# Nanobody design against an AlpA family phage regulatory protein from Rhodobacterales

Target sequence: MEQETYPERLLPMDDVEAMTGKKRATIYRDIALGRFPAPVKSGGSSRWLLSELLGYIGELKAMRDGMREPAQ

Starting nanobody, numbered sequentially along its chain: DVQLVESGGGVVQPGGSLRLSCVASGYTISNSSLGWYRQAPGKEREKVAHIYHWGGIDYADSAKGRFTISRDESKNTVYLQMNSLRPEDTAAYYCRAFSVDLNEQYWGQGTLVTVSS

Computed backbone of the complex, before any changes:
């Protein structure tokens, strides 16, 4: 029924690195390749949507867990 | 219940084209990552093409330039256009969806693609 939800937040790079375990250079490379969410601008700084990062992490977990067999 | 149903597989000669479709029911594909994966006999399932929920698109090296993933939210459908098919593309092709809102992954049952002369 109810899923855990977080209020939307704009995260600075340091929080993105902490959440994902990726370094800044890797994050920007992956953005350029389309493999990581691009930031939005807030007050001239790059910020990332928490919802997109949680989705990114959740998808990695789901891929690991479901790659060996179809769920259906 | 959420279901993904693939169609469009079949037998085609090398150099031919196929368009795979995957219709979702039981949920709307907005805010989802959508992808196509394939598995040949004796091999591990591998990514072919993927649209991430943030809009980025990633192709396996073997698919670049030949395959195109797309989505049509009005039909709740994701597509894989496969051109210049080769025998090594022979595999079962699986549709995958990851719903950000539900934090859940879904797979279709697969559609068989055979490329042979």
């Amino acid at each position: 029924m109810e899923q855990e939800t977080y209020p939307e937040r704009l995260l600075p790079m340091d929080d993105v690195e902490a959440m994902t375990g990726k370094k800044r250079a890797t994050i920007y490379r992956d953005i350029a390749l389309g493999r990581f969410p691009a930031p939005v601008k807030s007050g001239g700084s790059s910020r990332w949507l928490l919802s997109e990062l949680l989705g990114y992490i959740g998808e990695l977990k789901a891929m690991r867990d479901g790659m060996r067999e179809p769920a259906q | 219940d959420v279901q993904l149903v693939e169609s469009g597989g079949g037998v085609v000669q090398p150099g031919g084209s196929l368009r795979l479709s995957c219709v979702a029911s039981g949920y709307t594909i907005s805010n989802s990552s959508l992808g196509w994966y394939r598995q040949a006999p004796g091999k591990e399932r591998e990514k072919v093409a993927h649209i991430y929920h943030w809009g980025g698109i990633d192709y396996a090296d073997s698919a670049k330039g030949r395959f195109t993933i797309s989505r049509d939210e009005s039909k709740n459908t994701v597509y894989l256009q496969m051109n210049s098919l080769r025998p090594e593309d022979t595999a079962a092709y699986y549709c995958r969806a990851f719903s950000v809102d539900l934090n859940e992954q879904y797979w279709g049952q697969g559609t068989l693609v055979t490329v042979s002369s």

All structures and outcomes here are computed predictions about the interface, not measurements.

## 1. Candidate F98L

Problem: After F98L in CDR3, is the binder predicted to bind the target more or less avidly?

Solution: Less avidly, by prediction. The binder's Phe98 lies against target helix residues Gly58, Glu59 and Ala62, whereas leucine yields no reliable bound arrangement. A flat ring probably covers the shallow surface around glycine and alanine better than a branched chain. The starting nanobody remains the working design.

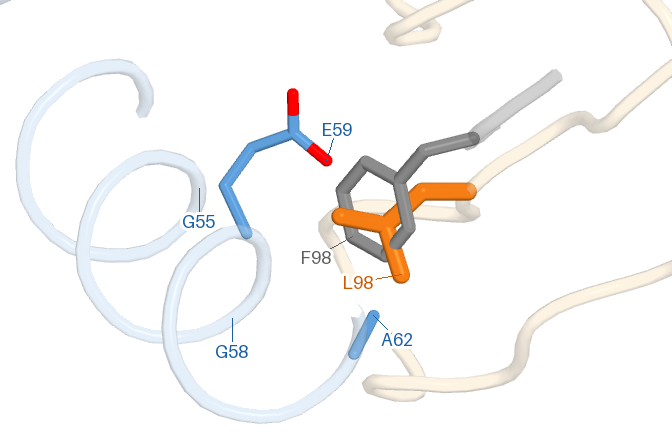
F98L with target Gly58, Glu59 and Ala62, showing the old side chain in gray, the new in orange and target residues in blue. The close-ups each come from a single predicted structure, whose polar contacts are dashed; the text follows the consensus of the predictions, so the two can differ.

## 2. Candidate Q105E

Problem: Does Q105E in CDR3 sacrifice predicted binding strength?

Solution: Yes, predicted strength is sacrificed. The binder's Gln105 touches target Ala62 and hydrogen-bonds to its backbone; with glutamate, the binder cannot be placed confidently. Glutamate has a similar shape but cannot donate a hydrogen bond to a backbone carbonyl, a likely reason for the loss. Gln105 stays.

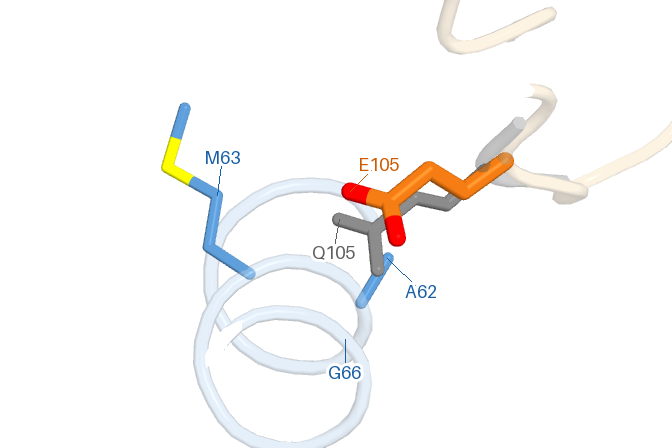
Q105E with target Ala62, Met63 and Gly66.

## 3. Candidate D101R

Problem: Describe the effect of D101R in CDR3 on predicted affinity.

Solution: Predicted affinity holds about steady. The binder's Asp101 has no consistent partner, while arginine forms a salt bridge with target Glu4. An ion pair near a potentially flexible chain end may barely repay the cost of ordering it. The change is not kept.

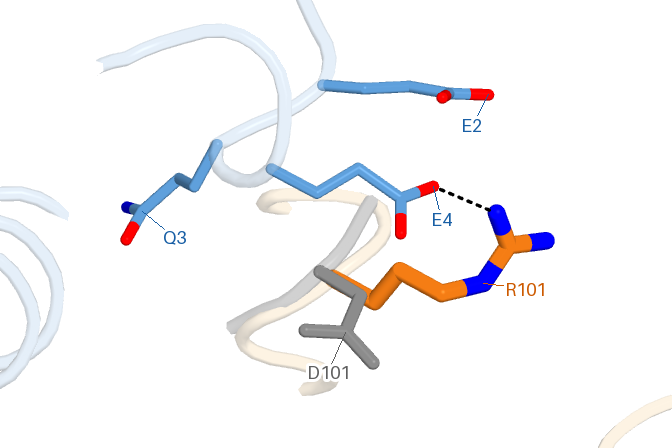
D101R with target Glu2, Gln3 and Glu4.

## 4. Candidate F98S

Problem: Does F98S reduce the binder's predicted affinity for the target?

Solution: Yes, it reduces predicted affinity sharply. Without the binder's ring against target Gly58, Glu59 and Ala62, no dependable complex emerges. Small, polar serine fares worse than leucine, plausibly because it retains even less nonpolar surface. Phe98 stays.

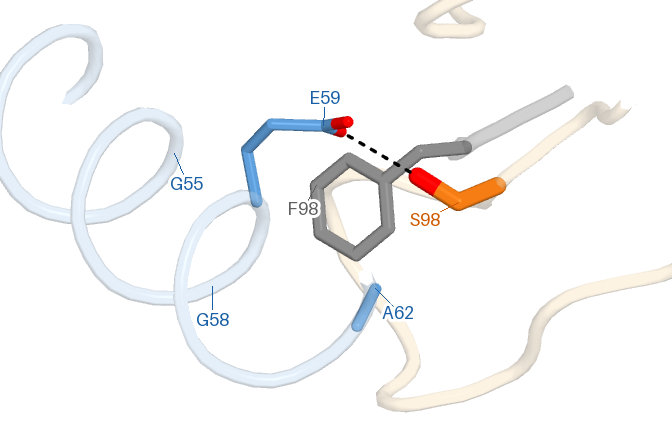
F98S with target Gly58, Glu59 and Ala62.

## 5. Candidate W54F

Problem: After W54F in CDR2, is binding expected to be more or less avid?

Solution: More avid, the prediction suggests. The binder's Trp54 hydrogen-bonds to the backbone of target Gly34 and contacts Arg35, Phe36, Pro37 and Tyr56. Phenylalanine gives up that bond and Tyr56, keeps the other loop contacts and reaches target Glu52. The binder's Tyr52 also gains contact with target Arg35, so the smaller ring may let CDR2 settle more comfortably. W54F enters the working design.

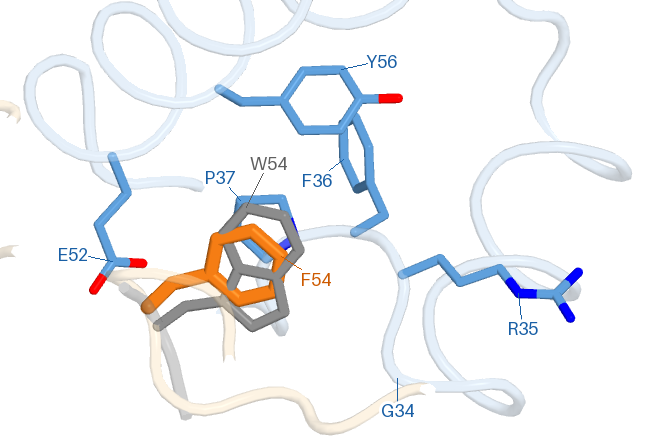
W54F with target Gly34, Arg35, Phe36, Pro37, Glu52 and Tyr56.

## 6. Candidate S33H

Problem: Does S33H in CDR1 sacrifice modelled binding strength?

Solution: Yes, modelled strength drops. The binder's Ser33 hydrogen-bonds to target Glu59; histidine instead rests against that residue and bonds to the backbone of target Gly55. The binder's Tyr37 and His50 gain packing with target Met63 and Glu59, respectively, but this apparently cannot replace a compact hydroxyl bonded to the carboxylate. Ser33 stays.

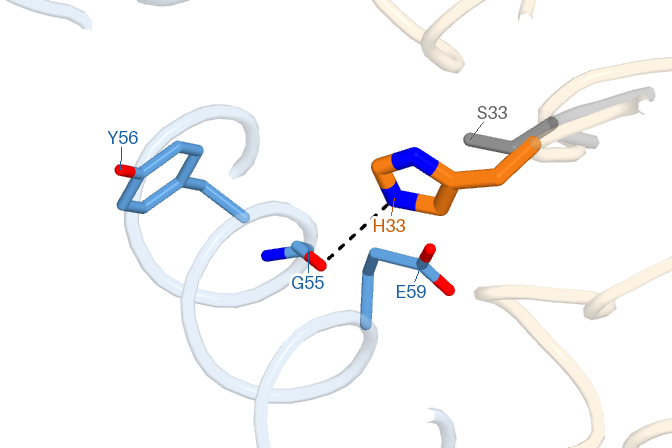
S33H with target Gly55, Tyr56 and Glu59.

## 7. Candidate S33Y+F98Y

Problem: Describe how predicted affinity responds to S33Y+F98Y.

Solution: Predicted affinity falls. The binder's Tyr33 trades serine's hydrogen bond for packing against target Glu59 and Met63, while Tyr98 retains phenylalanine's contacts. The binder shifts: its Tyr52 and His53 now engage target Glu59, but His50 loses its hydrogen bond and Arg96 its salt bridge to that residue. Binder Phe54 also leaves target Glu52. Added bulk may force this rearrangement, though neither change can be blamed alone. Both are discarded.

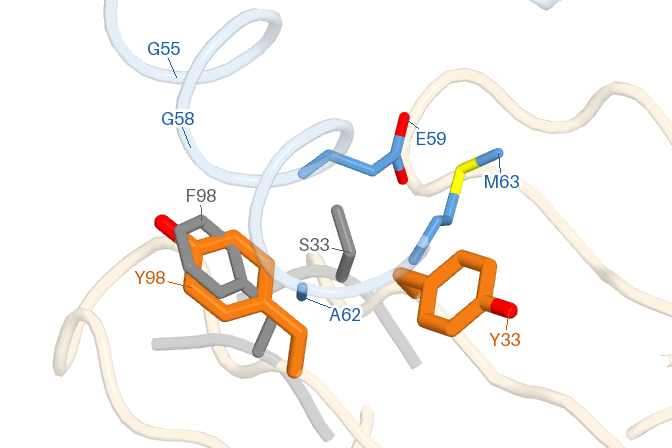
S33Y+F98Y with target Gly58, Glu59, Ala62 and Met63.

## 8. Candidate Y52D

Problem: Does Y52D in CDR2 reduce computed affinity?

Solution: Yes, it reduces computed affinity greatly. The binder's Tyr52 leans on target Gly34 and Arg35, and aspartate leaves the binder's placement uncertain. Although an acid could in principle pair with arginine, the broad aromatic surface seems to matter more. Tyr52 is retained.

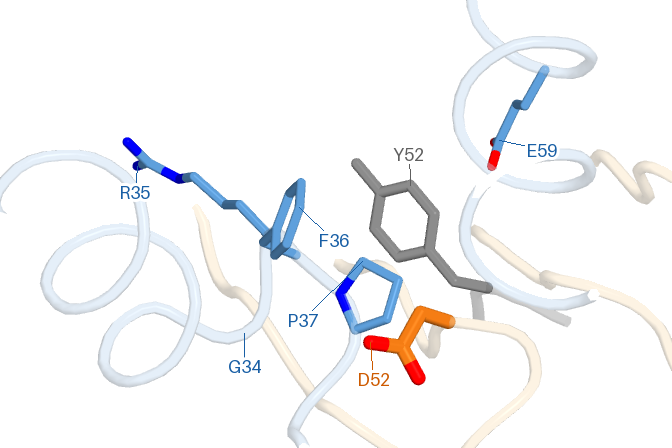
Y52D with target Gly34, Arg35 and Glu59.

## 9. Candidate H53F

Problem: After H53F in CDR2, does the modelled binder bind more or less avidly?

Solution: More avidly, by prediction. In the working design, His53 hydrogen-bonds to the backbone of target Glu52 and touches Gly55 and Tyr56. Phenylalanine packs against these same residues without the bond, while binder Phe54 loses contact with target Glu52. This stretch of helix appears to prefer a more hydrophobic ring. H53F joins W54F in the working design.

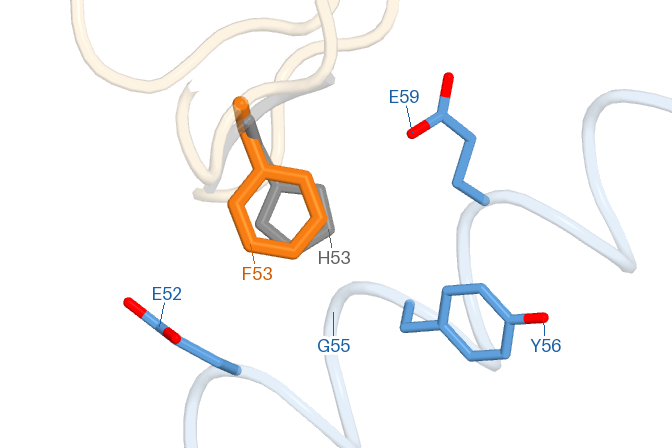
H53F with target Glu52, Gly55 and Tyr56.

## 10. Candidate F98L

Problem: With W54F+H53F in place, does F98L sacrifice predicted strength?

Solution: Yes, a great deal of predicted strength is lost. The binder's Phe98 still covers target Gly58, Glu59 and Ala62, and leucine again gives no trustworthy arrangement. The improved CDR2 evidently cannot compensate for this ring, so Phe98 stays.

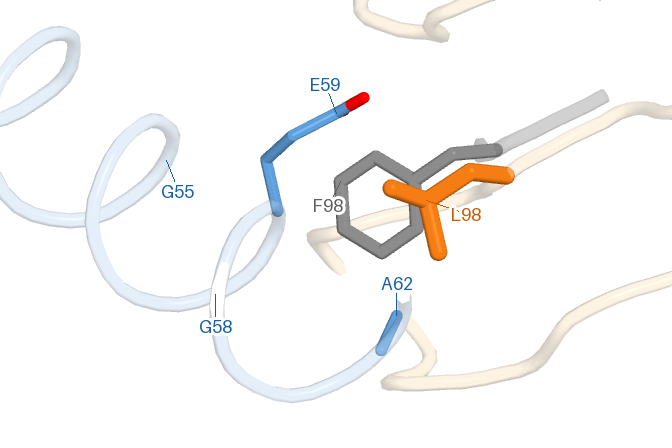
F98L with target Gly55, Gly58, Glu59 and Ala62.

## 11. Candidate R96N

Problem: Describe what R96N in CDR3 does to predicted affinity.

Solution: Predicted affinity stays about level. The binder's Arg96 forms a salt bridge with target Glu59 and packs against it and Met63. Asparagine only grazes Met63, which the binder's framework Tyr37 now contacts. That packing may compensate, or the bridge may contribute little. The working design keeps Arg96.

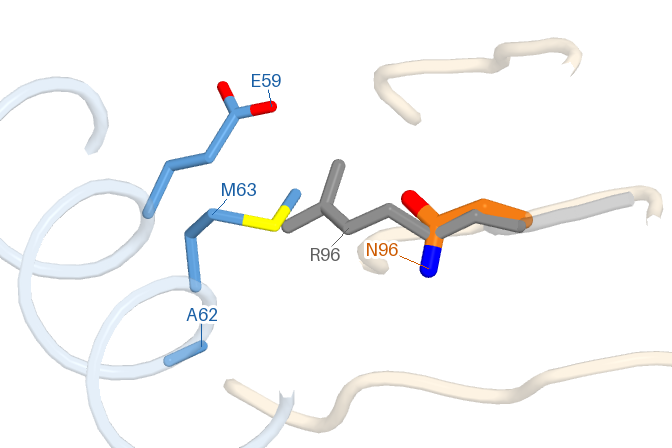
R96N with target Glu59, Ala62 and Met63.

## 12. Candidate N103D

Problem: Does N103D in CDR3 reduce expected affinity?

Solution: No, it leaves expected affinity essentially as is. The binder's Asn103 brushes target Gln3 and Gly58, and aspartate brushes only Gly58. Such a peripheral charge probably has little to interact with. The change is not adopted.

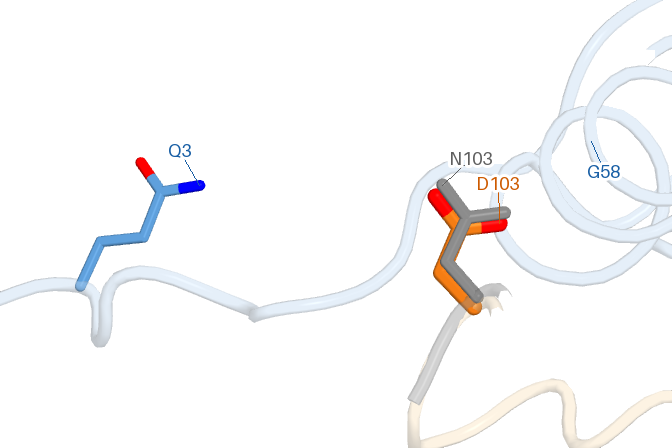
N103D with target Gln3 and Gly58.

## 13. Candidate S33N+Y52R

Problem: After S33N+Y52R, is predicted binding more or less avid?

Solution: Far less avid, the prediction indicates. Beforehand, binder Ser33 bonds to target Glu59, and binder Tyr52 lies against target Gly34 and Arg35; afterwards, no convincing complex is found. Asparagine may fit the serine site poorly, and arginine may repel target Arg35, but their effects cannot be separated. Neither is kept.

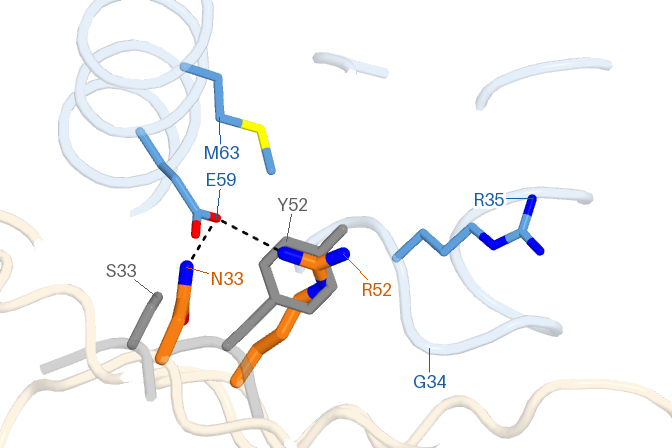
S33N+Y52R with target Gly34, Arg35, Glu59 and Met63.

## 14. Candidate N103K

Problem: Does N103K sacrifice computed binding strength?

Solution: No, computed strength is roughly preserved. Lysine loses the faint contacts of binder Asn103 with target Gln3 and Gly58 and finds no lasting partner. Tolerance of either charge suggests that this position contributes little. Asn103 stays.

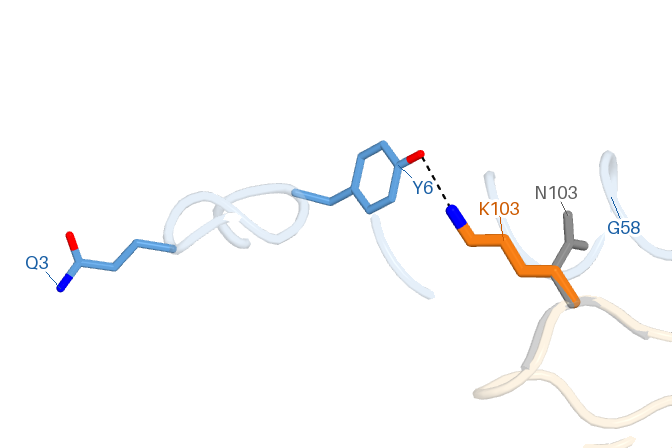
N103K with target Gln3, Tyr6 and Gly58.

## 15. Candidate F53Y+G56K

Problem: Describe the effect of F53Y+G56K in CDR2 on predicted affinity.

Solution: Predicted affinity falls steeply. The binder's Tyr53 keeps the packing against target Glu52, Gly55 and Tyr56 and adds hydrogen bonds to the Glu52 and Tyr56 backbones. Binder Lys56 rests against target Gly34, which glycine only skims. These contacts do not explain the loss; burying a hydroxyl or losing glycine's flexibility might be costly. Both changes are discarded.

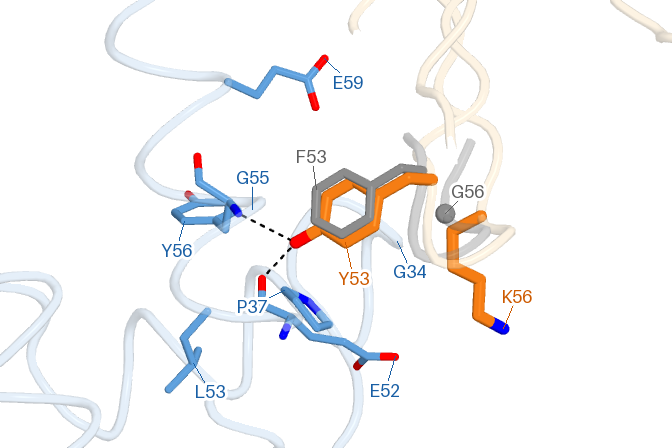
F53Y+G56K with target Gly34, Glu52, Gly55 and Tyr56.

## 16. Candidate Y52W+I57F

Problem: Does Y52W+I57F in CDR2 reduce predicted affinity?

Solution: No, it raises predicted affinity. Where binder Tyr52 contacts target loop residues Gly34 and Arg35, tryptophan lies against the target helix at Tyr56, Glu59 and Met63. Binder Phe57, like isoleucine before it, scarcely reaches target Leu33 and Gly34. The broad indole's helix packing is a plausible contributor, but neither change is tested alone. Both enter the working design.

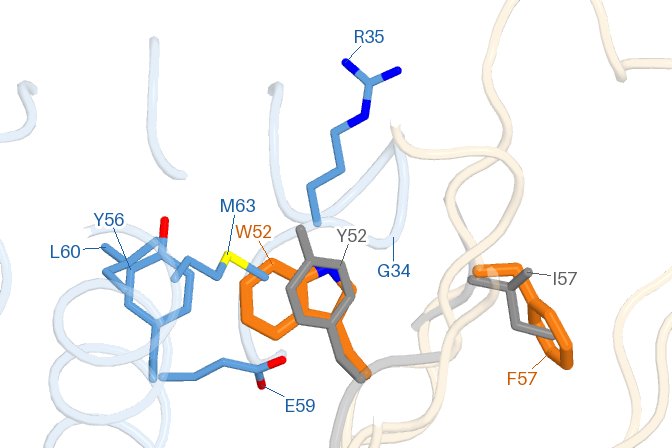
Y52W+I57F with target Gly34, Arg35, Tyr56, Glu59 and Met63.

## What the target wants from a binder

The best design overall carries Y52W+H53F+W54F+I57F. It is predicted to bind far better than the start, with moderate confidence in the modelled interface.

Final sequence: DVQLVESGGGVVQPGGSLRLSCVASGYTISNSSLGWYRQAPGKEREKVAHIWFFGGFDYADSAKGRFTISRDESKNTVYLQMNSLRPEDTAAYYCRAFSVDLNEQYWGQGTLVTVSS

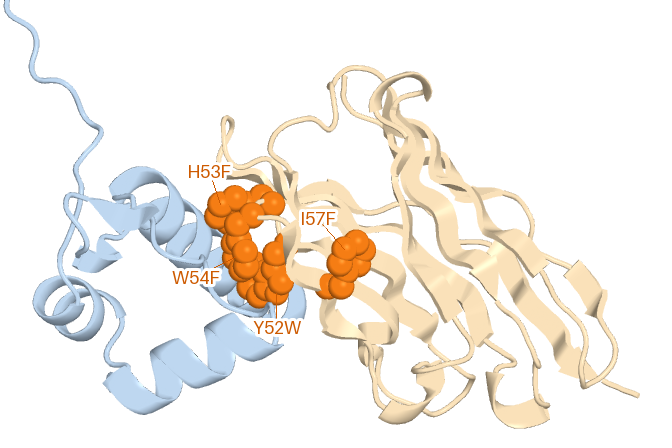
The whole final complex, with the target pale blue, the binder pale orange and side chains that differ from the start as orange spheres.

The predictions favor an aromatic face on the binder. Trp52 and Phe53 cover the target helix between Glu52 and Met63, Phe54 meets the target loop from Arg35 to Pro37, and Phe98 lies over target Gly58, Glu59 and Ala62.

They also favor specific polar partners: a small Ser33, alongside binder His50, bonding to target Glu59, and a neutral Gln105 bonding to the backbone of target Ala62. Binder Asp58 pairs with target Arg35, though its importance is untested. The changes tried at binder positions 96, 101 and 103 make little difference, even when a salt bridge comes or goes.

On the binder, the predictions argue against removing the ring at 52 or 98, enlarging residue 33, placing an acid at 105, or combining Tyr53 with Lys56. Well-fitted rings appear to count for more here than extra hydrogen bonds or charges.